Researcher: The target is a DUF4157 domain-containing protein from Gammaproteobacteria, possibly just one domain of it: MLEQIENWIDSTNLKYSSQKVSCDKFSNEFDGFYPTEFLKNAYYVVVDQIPKPDFVGLREMGLGDFVDMDAAGITYKNTYYILPHVATNLRVHFHELVHVAQ

The starting nanobody, numbered sequentially along its chain, is: DVQLVESGGGLVQPGGSLRLSCAASGDISSINSTGWYRQAPGKQRELVATITSGGTTNYADSVKGRFTISRDNAKNTVYLQMNSLRPEDTAVYYCNALLGSIYVGIRFYWGQGTLVTVSS

Structure prediction before any mutation:
């Protein structure tokens, strides 16, 4: 199960690799909060639908609430996915970058 | 971030018992489940047992009735009580924390592992 989840995350980030936007564009806005090198290696994708895994067994692993919740943004490793209506909101980007840093 | 520190591994005779501990620190409120995995030499890592934040447990068939996973919320520690140990239980045992929420996506963290050797 964990290997399936990690493979799904990596495949999803690869699927969107041509649509990624580097977060180094936020270097001035987030100066003093995130190092520039961190921002250069963080990415976002604006998507019409937030990608989530749908494997059998996710609920038994404790991910039932995750599968069922609607989200305007979600983070997988160094890439976050956000809906268009929040993509211009700098606070949303700041928040998602906390999760990339985690 | 979540940090996991395993302890309790060692050498034990067949039929013996050990209790493994996995102490969690950091942003532990986000953990959805904690599990024990093991990897024997030359084999792939396999699931042993999991416990969700709600207390639901799951066990590999090979350890059912012999191993018990439990959690002490006051100590932020998950235990694996291993009874009736067999030579085939010999492995490095890894603790894993699985996090899943709209805030963090899906993340998991591994401990460094603790060696369990069952040998006469």
């Amino acid at each position: 199960m964990l290997e399936q989840i990690e493979n799904w995350i990596d495949s999803t980030n690869l699927k969107y690799s041509s649509q990624k936007v580097s977060c180094d564009k936020f270097s001035n806005e987030f100066d003093g909060f995130y190092p520039t090198e961190f921002l250069k290696n963080a990415y976002y994708v604006v998507v019409d639908q937030i990608p989530k895994p749908d494997f059998v067994g996710l609920r038994e692993m404790g991910l039932g609430d995750f599968v069922d919740m609607d989200a305007a943004g979600i983070t997988y490793k160094n890439t976050y996915y956000i809906l268009p209506h929040v993509a211009t909101n700098l606070r949303v980007h700041f928040h998602e970058l906390v999760h990339v840093a985690q | 971030d979540v940090q996991l520190v395993e302890s309790g591994g060692g050498l034990v005779q067949p039929g013996g018992s050990l209790r493994l501990s996995c102490a969690a620190s950091g942003d532990i409120s986000s953990i959805n489940s904690t599990g024990w995995y093991r990897q024997a030499p030359g084999k792939q890592r396999e699931l042993v047992a999991t416990i969700t934040s709600g207390g639901t447990t799951n066990y590999a068939d090979s350890v059912k009735g012999r191993f018990t996973i439990s959690r002490d919320n006051a100590k932020n520690t998950v235990y694996l009580q291993m009874n009736s140990l067999r030579p085939e239980d010999t492995a490095v045992y890894y603790c894993n924390a699985l996090l899943g929420s709209i805030y963090v996506g899906i993340r998991f963290y591994w401990g460094q592992g603790t060696l369990v050797t069952v040998s006469s």

Modeller: All the structures and outcomes here are computed predictions, and none has been tested experimentally.

Researcher: The first variant is Ser101→Tyr, in the binder's CDR3 loop. What does it do?

Modeller: The serine only grazes the target's Phe66 and Ile74. Tyrosine is predicted to diminish binding, and the variant has no reliable placement on the target. The ring may need more room than this spot offers, so the starting design remains the parent sequence.

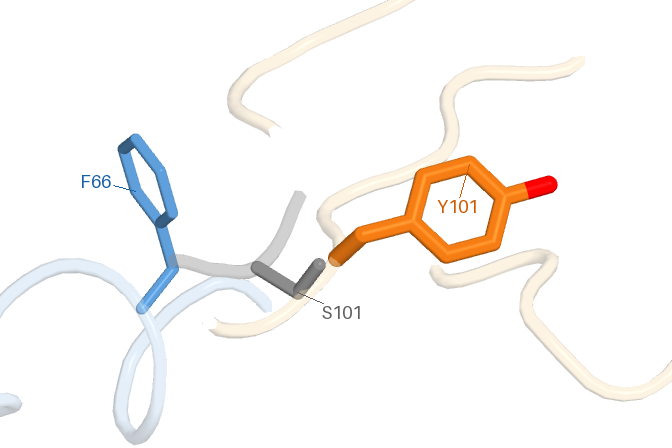
Ser101→Tyr beside the target's Phe66, with the old side chain in gray, the new one in orange and target residues in blue. Only one of the repeated predictions is pictured each time, with dashes for its possible hydrogen bonds; the text goes by what most predictions agree on, which may be fewer bonds.

Researcher: What about Ser33→Tyr, in CDR1?

Modeller: Ser33 hydrogen-bonds to the backbone of the target's Met61. This variant is a poorer predicted binder, with an uncertain binding position. Tyrosine also has a hydroxyl, but probably holds it too far out to make the same bond. Serine stays.

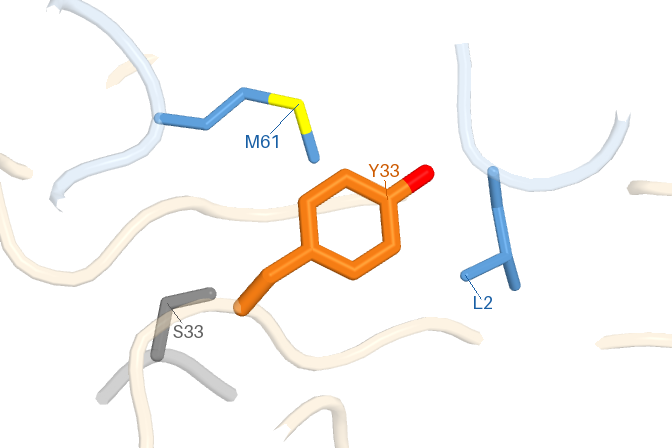
Ser33→Tyr with the target's Leu2 and Met61.

Researcher: And Gly105→Tyr, in CDR3?

Modeller: The glycine lies lightly against the target's Phe66, Ile74, Thr75 and Tyr76. Tyrosine comes out behind in the prediction and is dropped. No dependable arrangement emerges, but the loop may rely on glycine's small size or backbone flexibility here.

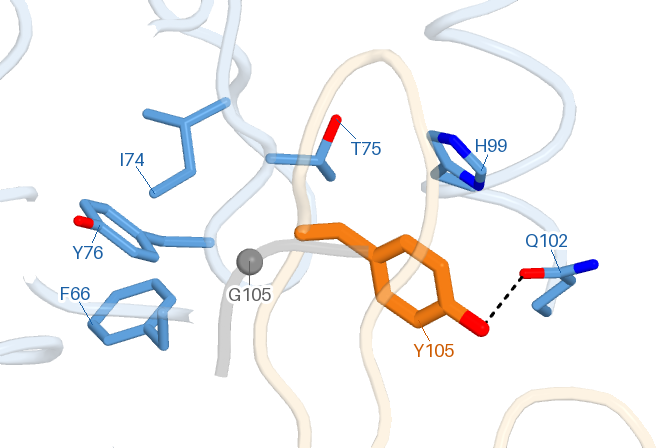
Gly105→Tyr among the target's Phe66, Ile74, Thr75 and Tyr76.

Researcher: How does Tyr103→Trp fare, in the same loop?

Modeller: Tyr103 rests against the target's helical His95 and His99, with a backbone hydrogen bond to His99. Tryptophan is predicted to boost binding and joins the parent sequence. It contacts the target's Ala72, Gly73, Val92 and Glu96, and its backbone hydrogen-bonds with the strand residues Gly73 and Thr75. The larger ring system seems to bridge strand and helix, settling the loop where the backbones can pair. That apparently outweighs a lost contact between the binder's Ile106 and the target's Ile9.

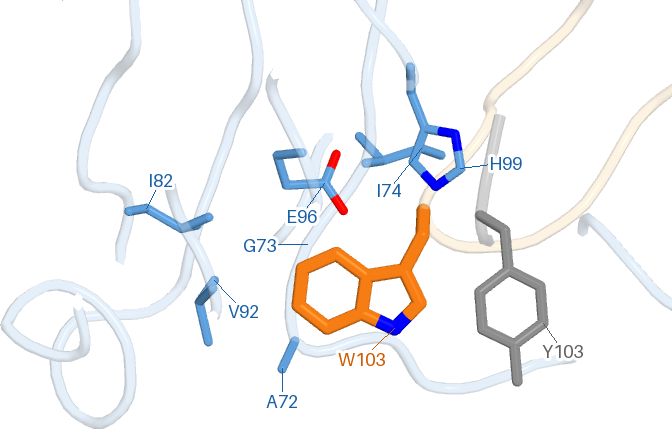
Ty103's replacement is shown with the target's Ala72, Gly73, Val92, Glu96 and His99 in this close-up of Tyr103→Trp.

Researcher: What happens with Ile106→Phe, also in CDR3?

Modeller: Ile106 nestles among the target's Ile5, Pro53 and Phe66. Phenylalanine is predicted to impair binding severely, leaving no trustworthy model of the complex. Both residues are hydrophobic, so shape is the likely issue: a broad, flat ring may not fit where a compact, branched chain does. Isoleucine is retained.

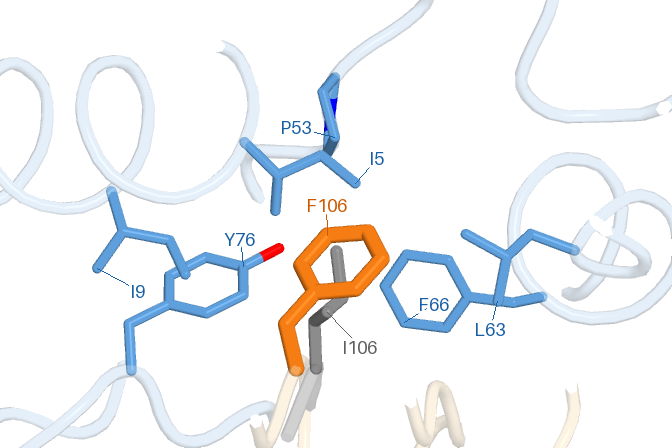
Ile106→Phe near the target's Ile5, Pro53 and Phe66.

Researcher: Next is Gly100→Ser, in CDR3.

Modeller: Gly100 just brushes the target's Leu63 and Phe66. Serine is predicted to be highly damaging, and where this variant would sit is unclear. Even a small side chain may disturb the loop's shape or put a hydroxyl against a nonpolar surface. The parent sequence keeps glycine.

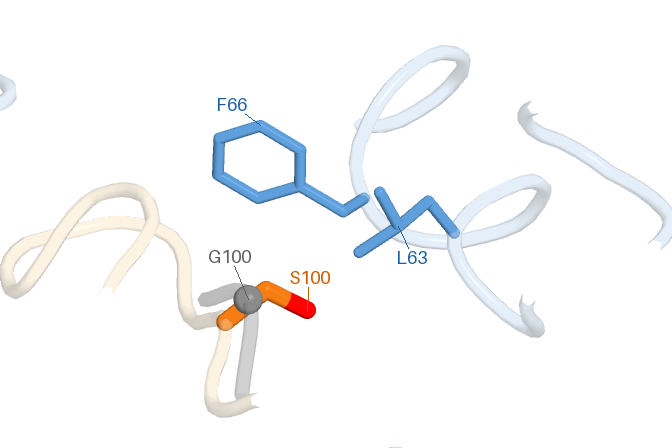
Gly100→Ser beside the target's Leu63 and Phe66.

Researcher: What does Asn32→Ser do in CDR1?

Modeller: Asn32 touches the target's Gly62 and Leu63 and hydrogen-bonds to the Gly62 backbone. The mutation is predicted to be tolerated, with essentially no change, and is not carried forward. Serine keeps only the Gly62 contact, while the binder's Leu98 picks up the target's Ile5. Either the asparagine's hydrogen bond matters little, or that new contact offsets its loss.

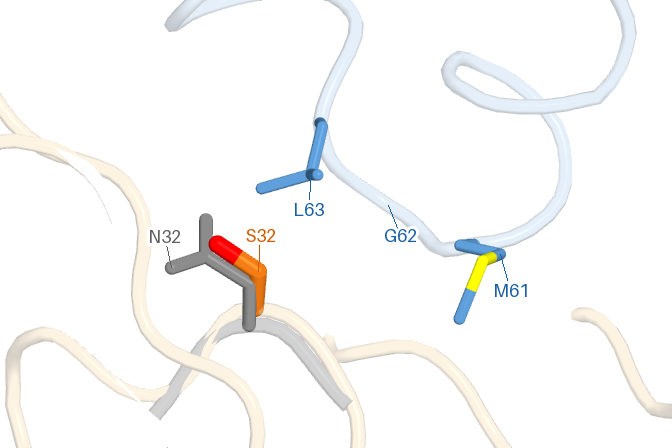
Asn32→Ser with the target's Met61, Gly62 and Leu63.

Researcher: And Trp103→Phe?

Modeller: The tryptophan spans the target's Ala72, Gly73, Val92 and Glu96, with backbone bonds to Gly73 and Thr75. Phenylalanine is predicted to diminish binding, and its placement is doubtful. Like the original tyrosine, it has a single ring, which may be too small to fill this space. Tryptophan stays.

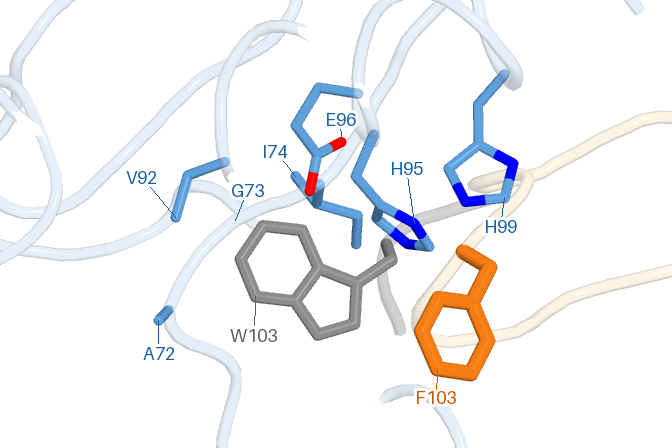
Trp103→Phe with the target's Ala72, Gly73, Val92 and Glu96.

Researcher: How about Gly105→Glu?

Modeller: This is the glycine skimming the target's Phe66 and its strand from Ile74 to Tyr76. Glutamate comes out far behind in the prediction, with no settled binding mode, and is discarded. As with tyrosine, a side chain may crowd the site, and a charge beside nonpolar residues could add to the cost.

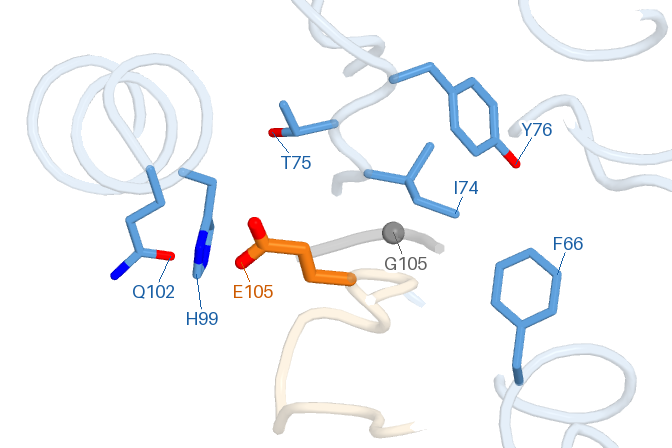
Gly105→Glu among the target's Phe66, Ile74, Thr75 and Tyr76.

Researcher: What is the effect of Leu98→Glu, in CDR3?

Modeller: Leu98 sits against the target's Leu2, Met61 and Leu63. The variant is a much poorer predicted binder and cannot be positioned with confidence. Those neighbours are all hydrophobic, so a carboxylate would presumably give up its water and find no polar partner in return. Leucine remains.

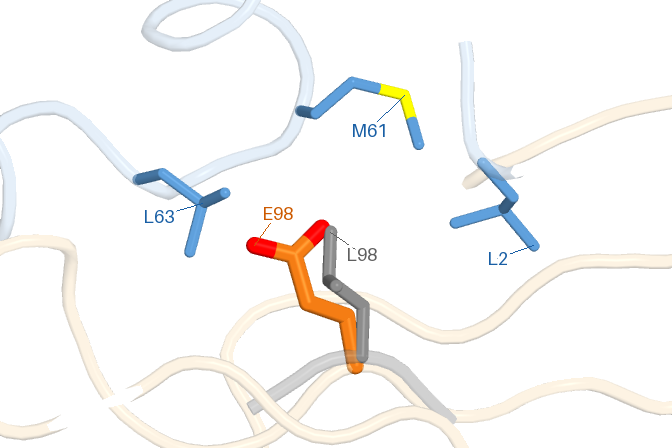
Leu98→Glu laid onto the parent's pose, with the target's Leu2, Met61 and Leu63.

Researcher: And Arg107→Thr, further along CDR3?

Modeller: Arg107 hydrogen-bonds to the backbone of the target's His99 and Gln102. Threonine is predicted to impair binding sharply, and the resulting complex is too uncertain to read. It probably lacks the reach for those bonds, and it also removes a positive charge. The arginine is kept.

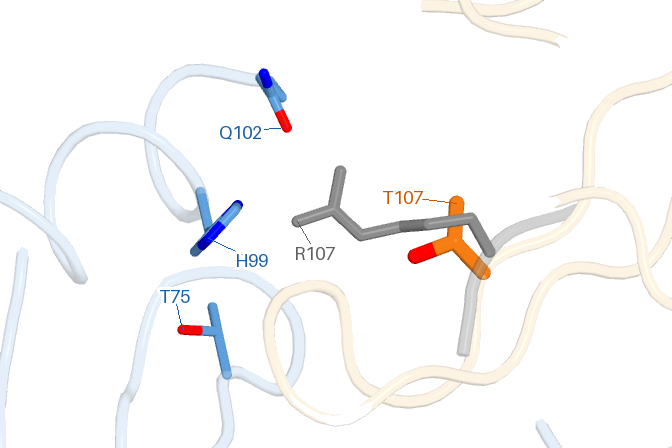
Arg107→Thr near the target's Thr75, His99 and Gln102.

Researcher: What about Trp103→Leu?

Modeller: Here again the tryptophan lies between the target's Gly73 strand and the helix bearing Val92 and Glu96. Leucine is predicted to be very damaging, with no convincing fit, and is not adopted. Since tyrosine and phenylalanine also trail tryptophan, the site seems to want a large aromatic surface, and hydrophobicity alone does not suffice.

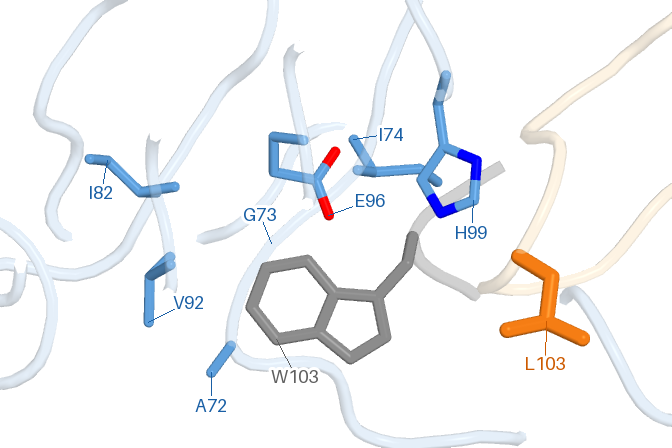
Trp103→Leu laid onto the parent's pose, with the target's Ala72, Gly73, Val92 and Glu96.

Researcher: How does Ser33→Met compare with the parent sequence?

Modeller: The serine supplies that hydrogen bond to the target's Met61 backbone. Methionine comes out behind in the prediction, so serine stays. The new side chain leans on Met61, but the hydrogen bond is gone. Together with the tyrosine result, this suggests that a short polar group is worth more here than added bulk.

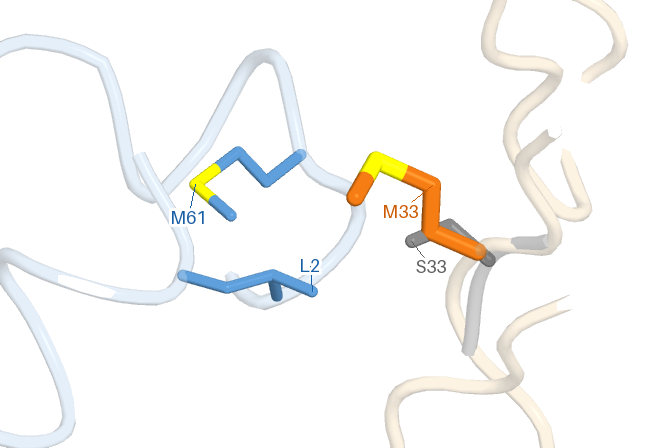
Ser33→Met with the target's Leu2 and Met61.

Researcher: Next is Ile102→Gln, in the binder's CDR3.

Modeller: Ile102 contacts Met69 and Ala71 in a target loop. Glutamine is predicted to be advantageous and enters the parent sequence. It preserves those contacts and adds a hydrogen bond to the target's Ala72 backbone, although the binder's Arg107 loses its bond to the target's own Gln102. Glutamine probably suits this loop because its carbon stem can pack while its amide reaches a backbone group.

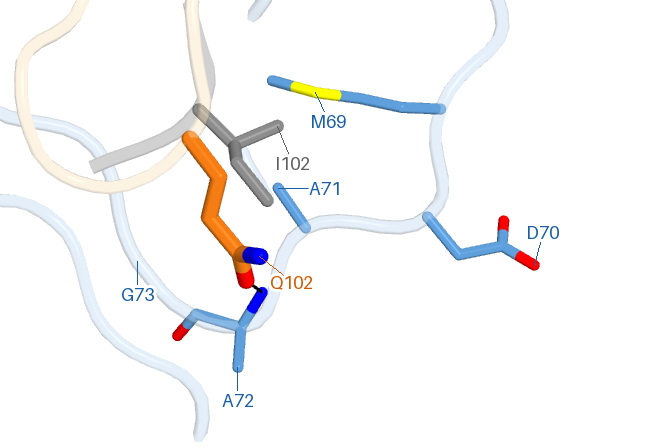
Ile102→Gln beside the target's Met69, Ala71 and Ala72.

Researcher: What does Gly100→Ser do in this updated parent sequence?

Modeller: The glycine again has only faint contact with the target's Leu63 and Phe66. Serine is predicted to diminish binding, though less steeply than before, and is left out. It now rests against Phe66, but the binder's Asn32 loses touch with the target's Leu63, and the binder's Gln102 loses its bond to Ala72. The added side chain may be nudging the loop out of place.

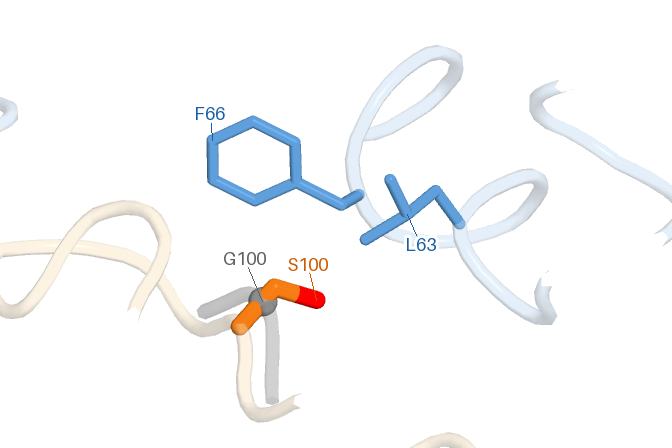
Gly100→Ser with the target's Leu63 and Phe66.

Researcher: And Thr50→Val, in CDR2?

Modeller: Thr50 has no consistent contact with the target. Valine is predicted to improve binding and becomes part of the parent sequence. It meets the target's Met61, while the binder's Asn58 now touches the target's Glu60 and hydrogen-bonds to its backbone. Swapping a hydroxyl for a methyl keeps the shape but offers methionine a nonpolar partner, which may let CDR2 settle closer to this helix.

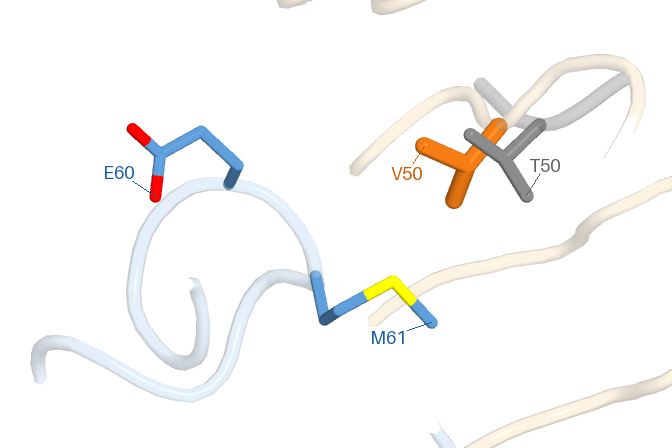
Thr50→Val near the target's Glu60 and Met61.

Researcher: What about Phe108→His, in CDR3?

Modeller: Phe108 lies against the target's Leu2 and Glu6. Histidine gives a far poorer predicted binder and is not kept. It still touches Leu2 and forms a hydrogen bond to Glu6, and the binder's Leu98 gains the target's Ile5. However, the binder's Trp103 trades its Ala72 contact and Gly73 backbone bond for interactions with the target's His95 and His99, and the binder's Gln102 loses its Ala72 bond. The smaller, more polar ring seems to unseat the loop, costing more than the new hydrogen bond returns.

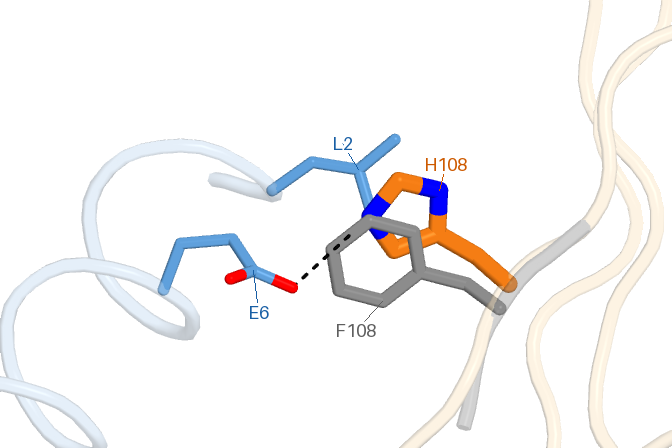
Phe108→His with the target's Leu2 and Glu6.

Researcher: Which design is best overall?

Modeller: The one carrying Thr50→Val + Ile102→Gln + Tyr103→Trp. It is a far better predicted binder than the start, although confidence in its modelled interface is only moderate. Its sequence is: DVQLVESGGGLVQPGGSLRLSCAASGDISSINSTGWYRQAPGKQRELVAVITSGGTTNYADSVKGRFTISRDNAKNTVYLQMNSLRPEDTAVYYCNALLGSQWVGIRFYWGQGTLVTVSS

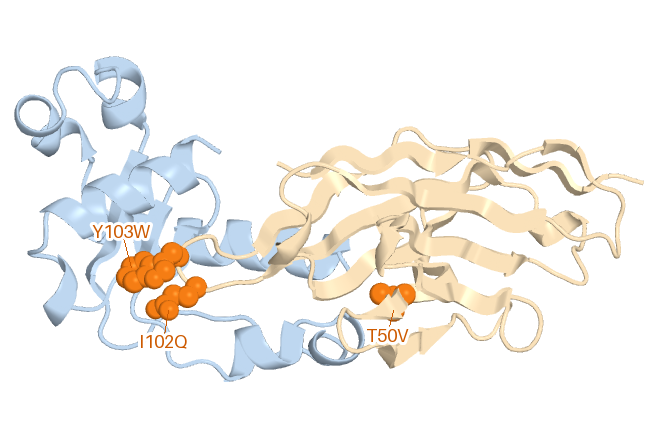
The whole final complex, with the target in pale blue, the binder in pale orange and the side chains that differ from the start as orange spheres.

Researcher: So what does this target want from a binder?

Modeller: The predictions favor nonpolar cover for its hydrophobic residues. In the binder, that means Leu98 against the target's Leu2, Met61 and Leu63, Phe108 against Leu2 and Glu6, compact Ile106 against Ile5, Pro53, Phe66 and Tyr76, and Val50 against Met61. The binder's Tyr37, Asn96 and Trp110 also surround Leu2, though no variant probes them. At binder position 103, the preference is for tryptophan, whose broad rings lie between strand and helix while its backbone pairs with the target's Gly73 and Thr75.

They also favor polar side chains of the right length to reach the target's backbone: the binder's Ser33 to Met61, Gln102 to Ala72 and Arg107 to His99. Binder position 32 is more forgiving, accepting asparagine or serine.

Predicted binding is best served by keeping the binder's glycines at 100 and 105, and by avoiding bulky replacements at 33, 101 and 106, smaller residues at 103 and 107, and charged or polar substitutes at 98 and 108. A new hydrogen bond appears to pay only when the surrounding packing survives.